# Fitting a nanobody to a helical face of RecX

How does a binder cover a greasy patch that is surrounded by charges? This site on the bacterial regulatory protein RecX mixes methionine, branched hydrocarbons and tyrosine rings with lysine, arginine and glutamate. Burying nonpolar surface is generally favorable, while burying an unpaired charge is costly.

Target: MWRKRNVSDKTSERFVKDAERSRERTMNRAIKLLAAKPRSVAELRERLLEKLWTNEEIVDAVVEKLKEYKYLDDEQFARDTAISKLRQKPQGKRRLQLAMSQKKLDRETVENAIASAYEKHPESELIDTAIEKRIRIKGKPETREEEKKFFDHLMRLGFGYGLIKEKLDEIKRQSI

Starting nanobody: EVQLVESGGGLVQAGGSLRLSCVASGITLSGRILAWYRQPPGNERDWVATIDVTESYYADSVKGRFTVSRDNAKNTLYLQMNSLEPEDTATYYCWDLATRIWGQGTLVTVSS

Here is the predicted structure of the unmutated complex.
Amino acid sequence: MWRKRNVSDKTSERFVKDAERSRERTMNRAIKLLAAKPRSVAELRERLLEKLWTNEEIVDAVVEKLKEYKYLDDEQFARDTAISKLRQKPQGKRRLQLAMSQKKLDRETVENAIASAYEKHPESELIDTAIEKRIRIKGKPETREEEKKFFDHLMRLGFGYGLIKEKLDEIKRQSI
Amino acid sequence: EVQLVESGGGLVQAGGSLRLSCVASGITLSGRILAWYRQPPGNERDWVATIDVTESYYADSVKGRFTVSRDNAKNTLYLQMNSLEPEDTATYYCWDLATRIWGQGTLVTVSS
């Protein structure tokens, strides 16, 4: 059973006159939001608190119940999000880390999700996809200026310096 | 394959009662958040009732008249509808949050 903040609720963000009715409406809204798409705990909490007929105590109780029933799972949400981002766009670890840091998730949860995503889609394979596309559009880099632009492009996609240099060296060897 | 199959709809006079059933296959209903929705003719689908592990929740329009329940042994969700009104006329759907699967619906018509 959820711990209740009933008497001290006058110190809560908002007073709710009919707590039982508010709890029912809050649960119903939470279920509707989850029906539409998977959501992080923080996102669901924010969306529920947008409504004036509920408060932090009631929302937190609803959120904890949904976590207990396994309908909210930030670790699974983070893993699915990271994989979806890599499927949409080949990118390096630095760019994915930045994108994931904006999701209001625990640092450890994000780190584990990123590790799991690159286990399935190795960074070394994703960079090859990005390189093939770049070469198809711009041709192989042959001058120092072209090499710098090539390098900067892959850095912008979030790939590491060492991996990019390794790949550029491979391209230069094949030109001989 | 997961399926939800509603039954028990029909024509009933105002003031009457009806019990809807939703039988699940491919999933076990025990421990799940399940809901009833209804879609009145020409209108959007409205939430009716939800049952979680320990509690039930109702839309204001049906509170005190409708009761949601579950029989884990029969893998069946129920909606007991009492004191029916013409405004309760709709196709009723059961729904499972975890899979986001809907049943095909059962039509309830309440005549005045």
């Amino acid at each position: 059973m959820w711990r209740k903040r009933n008497v001290s609720d006058k110190t809560s963000e908002r007073f709710v006159k009919d707590a039982e009715r508010s709890r029912e409406r809050t649960m119903n809204r939470a279920i509707k939001l989850l029906a539409a798409k998977p959501r992080s705990v923080a996102e669901l909490r924010e969306r529920l608190l947008e409504k004036l007929w509920t408060n932090e105590e009631i929302v937190d109780a609803v959120v904890e119940k949904l976590k207990e029933y396994k309908y909210l799972d930030d670790e699974q949400f983070a893993r699915d999000t990271a994989i979806s981002k890599l499927r949409q766009k080949p990118q390096g670890k630095r760019r994915l880390q930045l994108a994931m840091s904006q999701k209001k998730l625990d640092r450890e949860t994000v780190e584990n999700a990123i590790a799991s995503a690159y286990e399935k889609h190795p960074e070394s394979e994703l960079i090859d996809t990005a390189i093939e596309k770049r070469i198809r559009i711009k041709g192989k880099p042959e001058t120092r200026e072209e090499e710098k632009k090539f390098f900067d492009h892959l850095m912008r996609l979030g790939f590491g310096y060492g991996l990019i240099k390794e790949k550029l060296d491979e391209i230069k060897r094949q030109s001989i | 394959e997961v399926q939800l199959v509603e039954s028990g709809g029909g024509l009933v006079q105002a003031g009457g009662s009806l019990r809807l059933s939703c039988v699940a296959s491919g999933i076990t209903l025990s421990g799940r958040i399940l809901a009833w929705y209804r879609q009145p003719p020409g209108n959007e689908r409205d939430w009716v009732a939800t049952i979680d592990v320990t509690e039930s929740y109702y839309a204001d329009s049906v509170k005190g008249r409708f009761t949601v329940s579950r029989d884990n042994a029969k893998n069946t969700l129920y909606l007991q509808m009492n004191s029916l009104e013409p405004e309760d006329t709709a196709t009723y759907y059961c729904w499972d949050l975890a899979t986001r699967i809907w049943g095909q619906g059962t039509l309830v018509t309440v005549s005045s």

Every structure and outcome here is computed, and no affinity has been measured. Numbering is sequential along each chain, rather than by an antibody scheme. Swapped residues belong to the binder, and the partners they touch belong to RecX. Each mutant is built from, and compared with, the incumbent, the best design so far.

## T50→S / Y57→K / L97→H

Q: In CDR2, T50 grazes target I31, while Y57 lies against E24 and M27 and hydrogen-bonds to K65. In CDR3, L97 meets I31, L34 and Y71. What happens if all three become more polar?

A: The predicted loss is large. The mutant cannot be placed reliably, so its contacts are unknown. Lost nonpolar contact is a plausible cause.

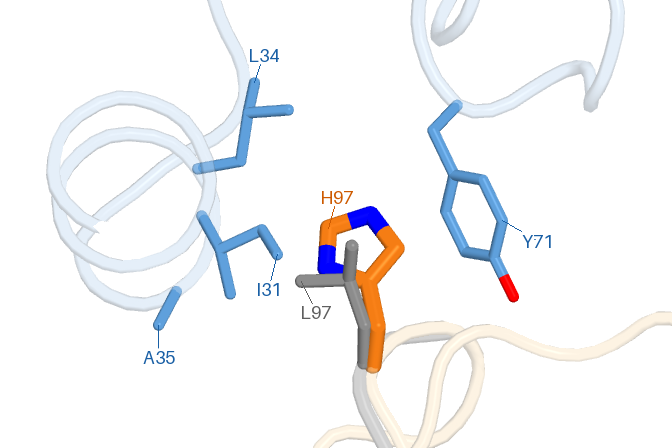
L97→H is overlaid on the incumbent's pose near I31, L34, A35 and Y71, with the old side chain gray, the new one orange and target residues blue. Each close-up shows one of several predicted models, with close polar atoms joined by dashes; only those that persist from model to model count as bonds in the text.

## V53→G / Y57→D / L97→F

Q: V53, in CDR2, rests on target Y69. What if it loses its side chain, Y57 offers an acid near K65, and L97 becomes a ring beside Y71?

A: Predicted binding is much weaker, with no dependable pose. The three swaps cannot be judged separately.

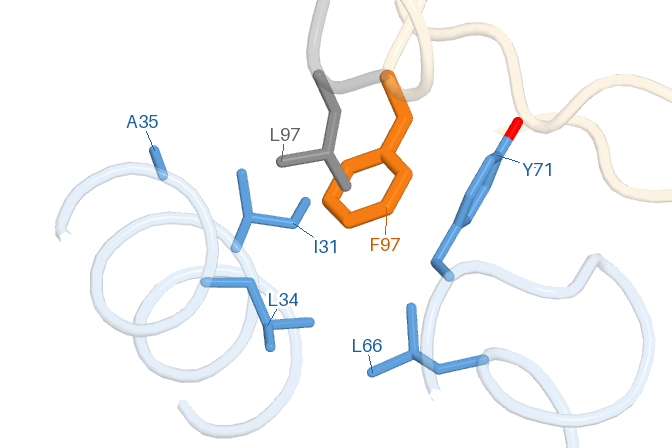
L97→F is shown with target I31, L34, A35, L66 and Y71.

## S56→R / Y57→K

Q: S56, in CDR2, has no lasting partner, and Y57 touches target E24 and M27. How do two positive charges fare here?

A: The pair is predicted to be strongly deleterious, and docking is uncertain. Repulsion from target R23 and K65 could contribute, as could losing the ring.

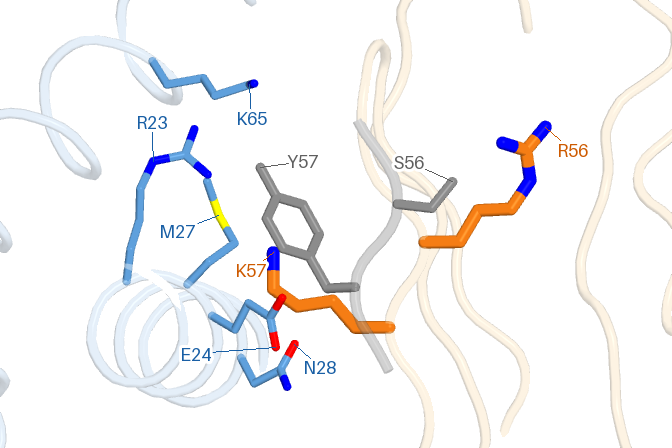
Y57→K and S56→R are shown with target R23, E24, M27, N28 and K65.

## L97→M

Q: L97 sits against target I31, L34 and Y71. Can another hydrophobic side chain stand in?

A: The predicted effect is negative, and no trustworthy pose emerges. Methionine is unbranched and flexible, so leucine's shape may matter as well as its greasiness.

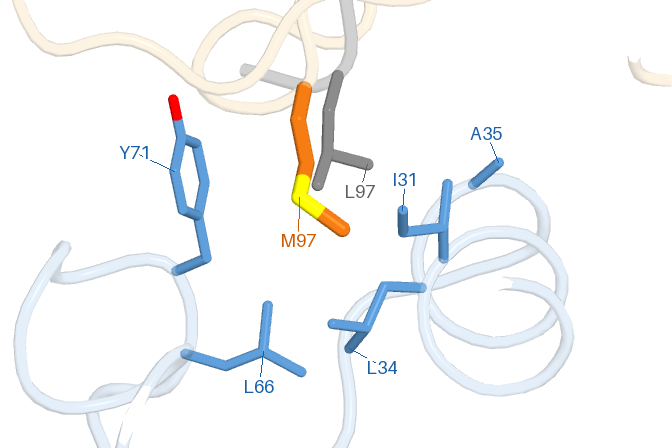
L97→M is shown with target I31, L34, A35, L66 and Y71.

## D52→S / Y57→G / W95→Y

Q: D52, in CDR2, forms a salt bridge with target K65 and touches Y69. Y57 covers E24 and M27, and W95, in CDR3, covers I31 and A35. What if all three shrink?

A: This is predicted to be very damaging. The binder's position is unresolved, perhaps because several contacts are thinned at once.

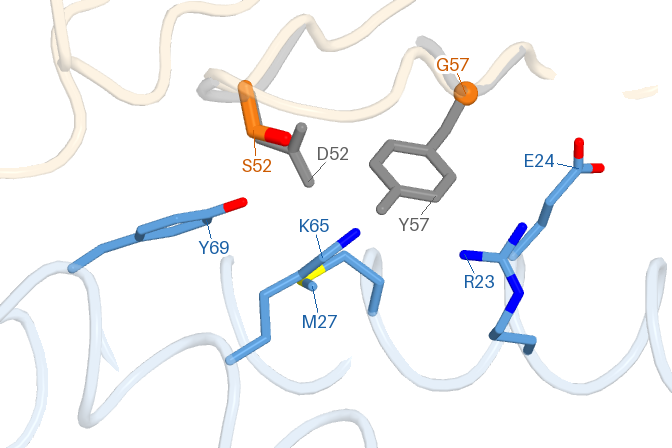
Y57→G and D52→S are overlaid on the incumbent's pose near target R23, E24, M27, K65 and Y69.

## Y57→L

Q: Y57 presents its ring to target E24 and M27, and hydrogen-bonds to K65. Is leucine enough?

A: Predicted binding is weaker, and the pose is unreliable. Leucine lacks both the flat ring and the hydroxyl, and either could matter.

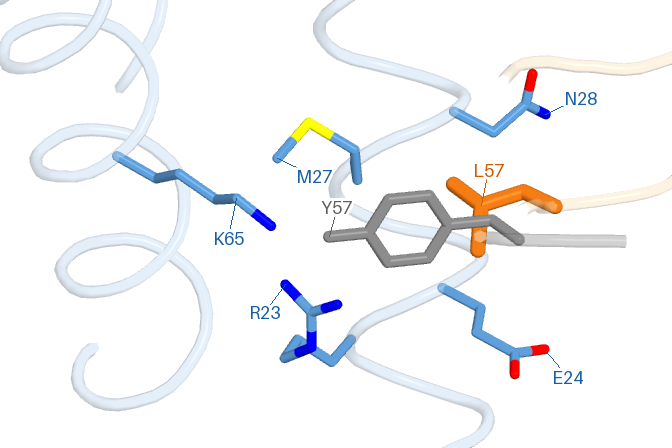
Y57→L is shown with target R23, E24, M27, N28 and K65.

## L97→N

Q: Asparagine is branched much like leucine. Can it take L97's place against target I31, L34 and Y71?

A: It brings a large predicted loss and no settled pose. An amide probably sheds water here without finding hydrogen-bond partners, which would explain why it fares worse than methionine.

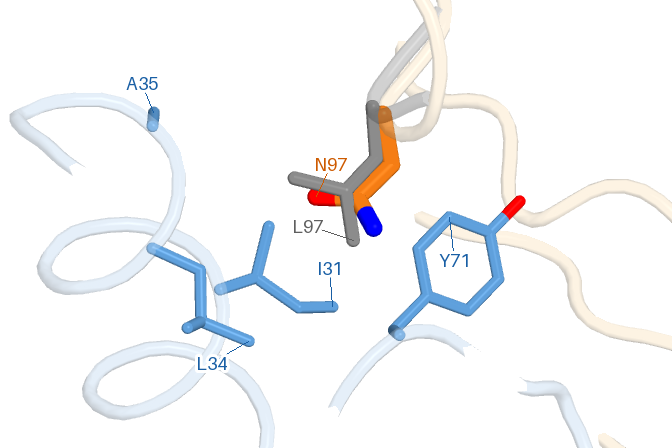
L97→N is overlaid on the incumbent's pose near target I31, L34, A35 and Y71.

## R32→S / Y58→F / L97→F

Q: R32, in CDR1, only brushes target Y71, and Y58, in CDR2, brushes E24. What follows from trimming both while enlarging L97 against I31, L34 and Y71?

A: The predicted effect is strongly negative, and placement is doubtful. Both mutants containing F97 fare badly, which hints at crowding, though neither isolates it.

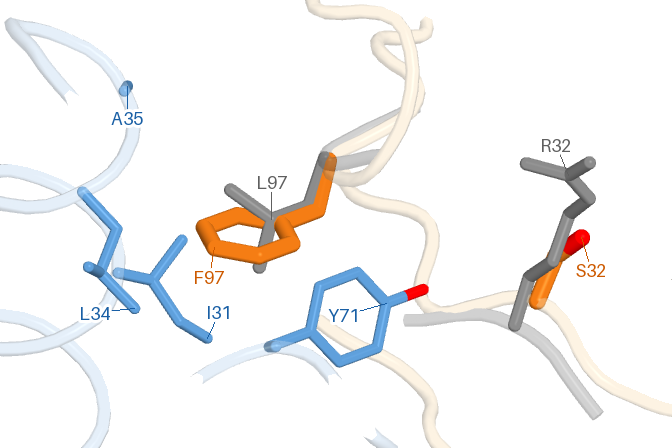
L97→F and R32→S are overlaid on the incumbent's pose near target I31, L34, A35 and Y71.

## V53→P / Y57→H / L97→V

Q: V53 touches target Y69, Y57 touches M27, and L97 touches L34, among others. Will proline, a smaller ring and a shorter branch serve?

A: The set is predicted to be deleterious. Without a credible pose, the cause stays open.

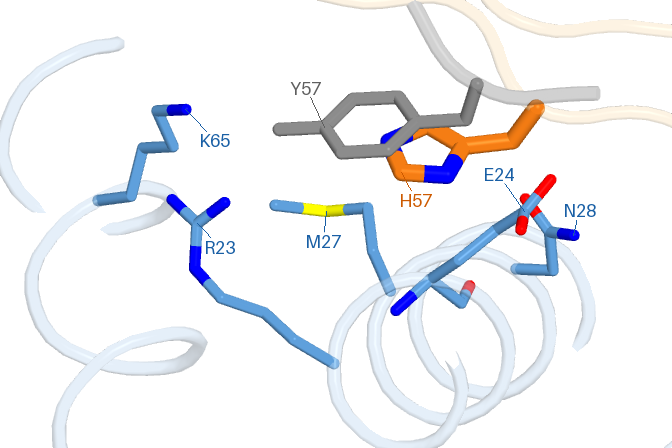
Y57→H is shown with target R23, E24, M27, N28 and K65.

## D52→V / V53→F / S56→T

Q: D52 pairs with target K65, V53 rests on Y69, and S56 has no steady partner. What if the acid goes and the other two grow?

A: The combination is predicted to be beneficial and becomes the incumbent. V52 now meets M27, F53 lies against Y69, and T56 remains unengaged, while binder L97 loses contact with I31. Added nonpolar surface may outweigh the lost salt bridge, but no single swap can be credited here.

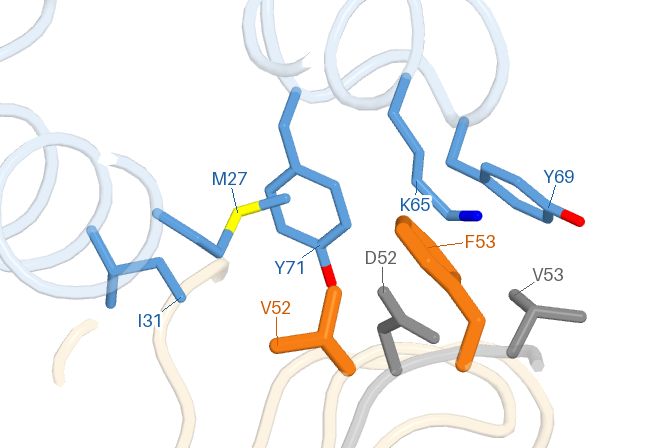
D52→V and V53→F are shown with target M27, I31, K65, Y69 and Y71.

## F53→T / Y57→A

Q: F53 contacts target Y69, and Y57 contacts E24 and M27. How do small side chains do instead?

A: Predicted binding is far weaker, with no well-defined pose. Removing both rings likely leaves CDR2 little to grip with.

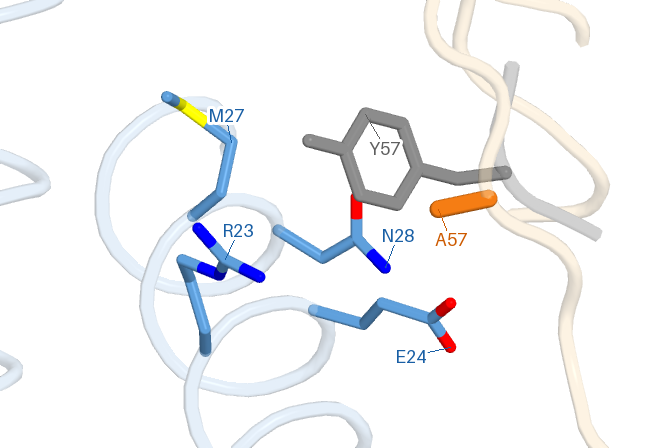
Y57→A is shown with target R23, E24, M27 and N28.

## T54→E / A98→K

Q: T54, in CDR2, makes no regular contact, and A98, in CDR3, touches target Y71. What does a charge at each do?

A: The result is a predicted gain, and both swaps carry forward. K98 still touches Y71, perhaps laying its longer chain along the ring, while E54 has no steady partner in this model. Binder Y57 picks up N28 and L97 regains I31, but binder E55 loses its salt bridge to K65. Which swap helps is unresolved.

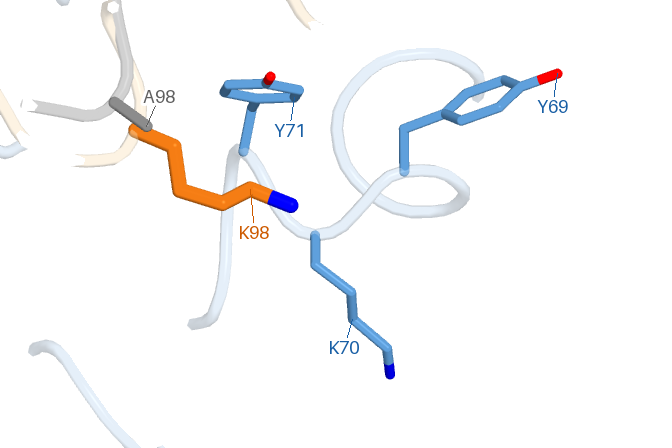
A98→K is shown with target Y69, K70 and Y71.

## W95→N / L97→R / K98→L

Q: W95 touches target A35, L97 touches I31, L34, A35 and Y71, and K98 touches Y71. Can CDR3's polar and nonpolar positions trade roles?

A: The trade is predicted to be severely damaging, and the model cannot seat the binder. A charge against the greasy patch is one suspect.

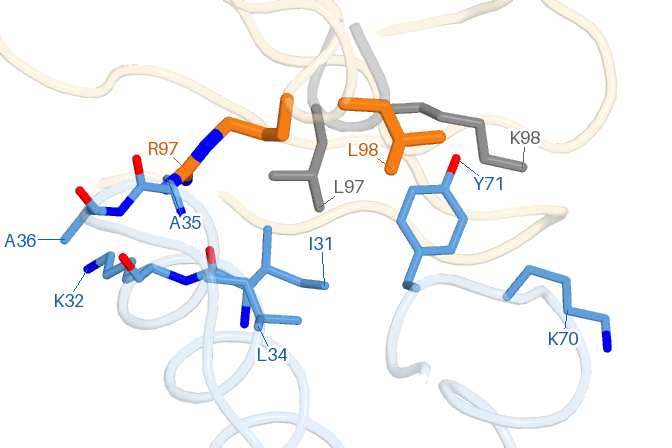
L97→R and K98→L are overlaid on the incumbent's pose near target I31, L34, A35 and Y71.

## I33→W / F53→Y / E55→Q

Q: I33, in CDR1, touches target I31 and Y71, and its backbone hydrogen-bonds to Y71. F53 meets K65 and Y69. E55 pairs with R23 but sits near the like charge of E20. What do two larger side chains and a neutral amide bring?

A: They bring a large predicted loss and an uncertain pose. Crowding by tryptophan or the missing salt bridge could each be responsible.

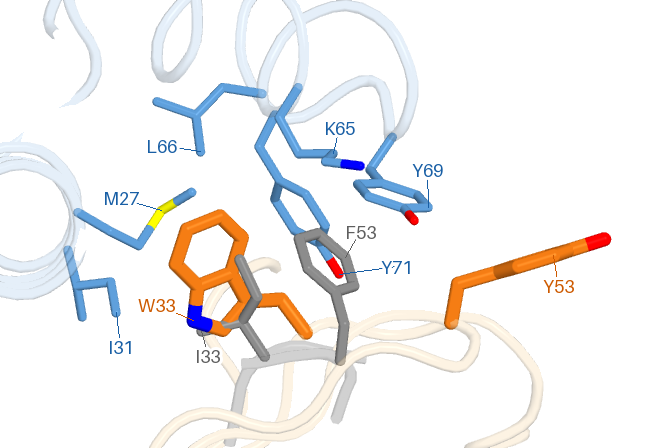
I33→W and F53→Y are shown with target M27, I31, K65, L66, Y69 and Y71.

## V52→D

Q: V52 leans on target M27. What if the original aspartate returns?

A: The reversal is predicted to be advantageous and gives a new incumbent. D52 only skims M27 and I31, without recovering its salt bridge. Binder F53 now reaches L66 and Y71, and T50 meets I31 as L97 leaves it. The benefit may come from how the loop settles, and valine probably was not the source of the earlier gain.

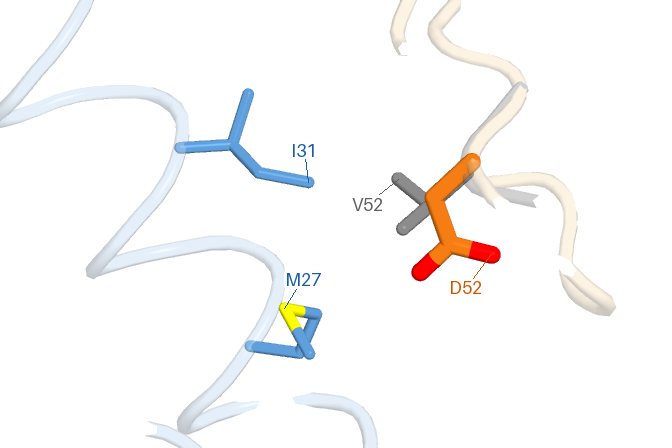
V52→D is shown with target M27 and I31.

## F53→H

Q: F53 nestles among target K65, L66, Y69 and Y71. Will histidine's ring do the same job?

A: The predicted effect is negative. H53 keeps only Y69, suggesting that a smaller, more polar ring fills this space poorly.

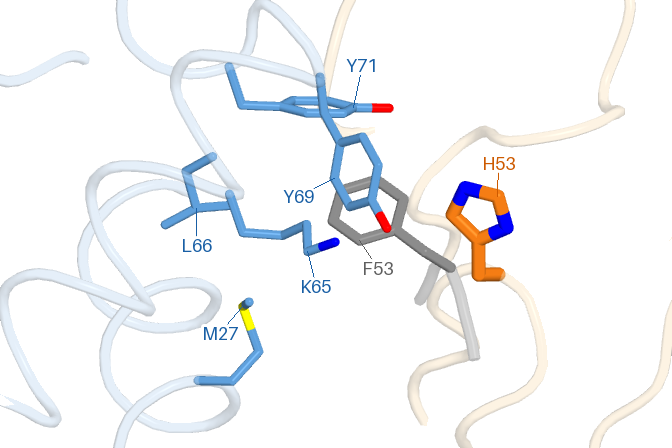
F53→H is shown with target M27, K65, L66, Y69 and Y71.

## G31→H / R32→K / R100→S

Q: In CDR1, G31 grazes target Y69 and Y71, and R32 grazes Y71. In CDR3, R100 hydrogen-bonds to the backbone of L34, A35 and K37, and lies against K37 and P38. How does replacing all three turn out?

A: Predicted binding is weaker. H31 gains contact with Y69 and K32 still skims Y71, but S100 has no steady partner. Binder Y57 also loses N28, and K98 loses a hydrogen bond to the Y69 backbone. Losing arginine's bonds at the helix end is a likely cause, though it is not isolated.

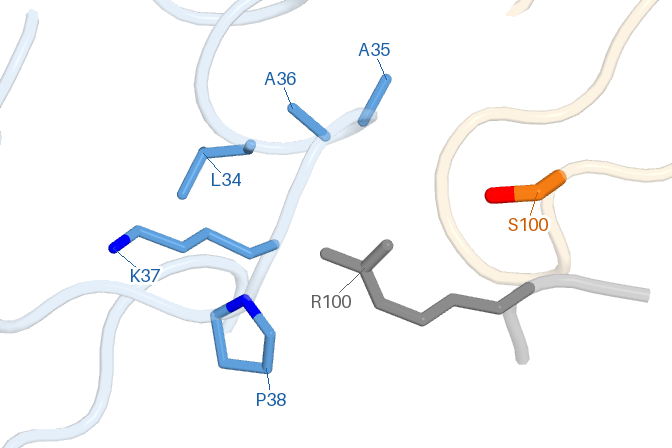
R100→S is shown with target L34, A35, A36, K37 and P38.

## The resulting design

The best design carries V53→F / T54→E / S56→T / A98→K, with D52 restored. Its predicted binding is much stronger than the start's, although the modelled interface is only moderately confident. In this final model, binder E54 forms a salt bridge with target K65.

Final nanobody: EVQLVESGGGLVQAGGSLRLSCVASGITLSGRILAWYRQPPGNERDWVATIDFEETYYADSVKGRFTVSRDNAKNTLYLQMNSLEPEDTATYYCWDLKTRIWGQGTLVTVSS

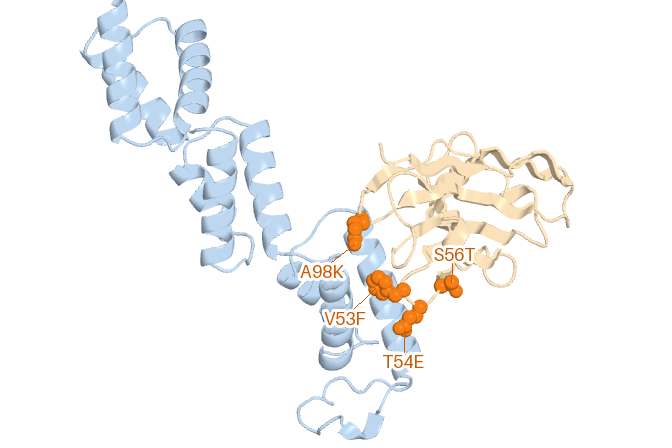
The whole complex is shown with RecX pale blue, the binder pale orange and side chains that differ from the start as orange spheres.

## What RecX asks of a binder

The predictions favor leucine at binder position 97 against target L34, A35 and Y71, tyrosine at 57 across E24, M27 and N28, and phenylalanine at 53 among K65, L66, Y69 and Y71. Each is supported by a single-swap comparison, as is aspartate over valine at 52.

With less direct support, they favor keeping binder I33 against target I31 and Y71, and W95 against A35. They also favor acids at 54 and 55 facing K65 and R23, and K98 and R100 bonding to the target's backbone.

They disfavor polar side chains at 97, a smaller polar ring at 53, and giving up the tyrosine at 57. Hydrophobicity alone does not appear sufficient, since even methionine for L97 and leucine for Y57 give predicted losses.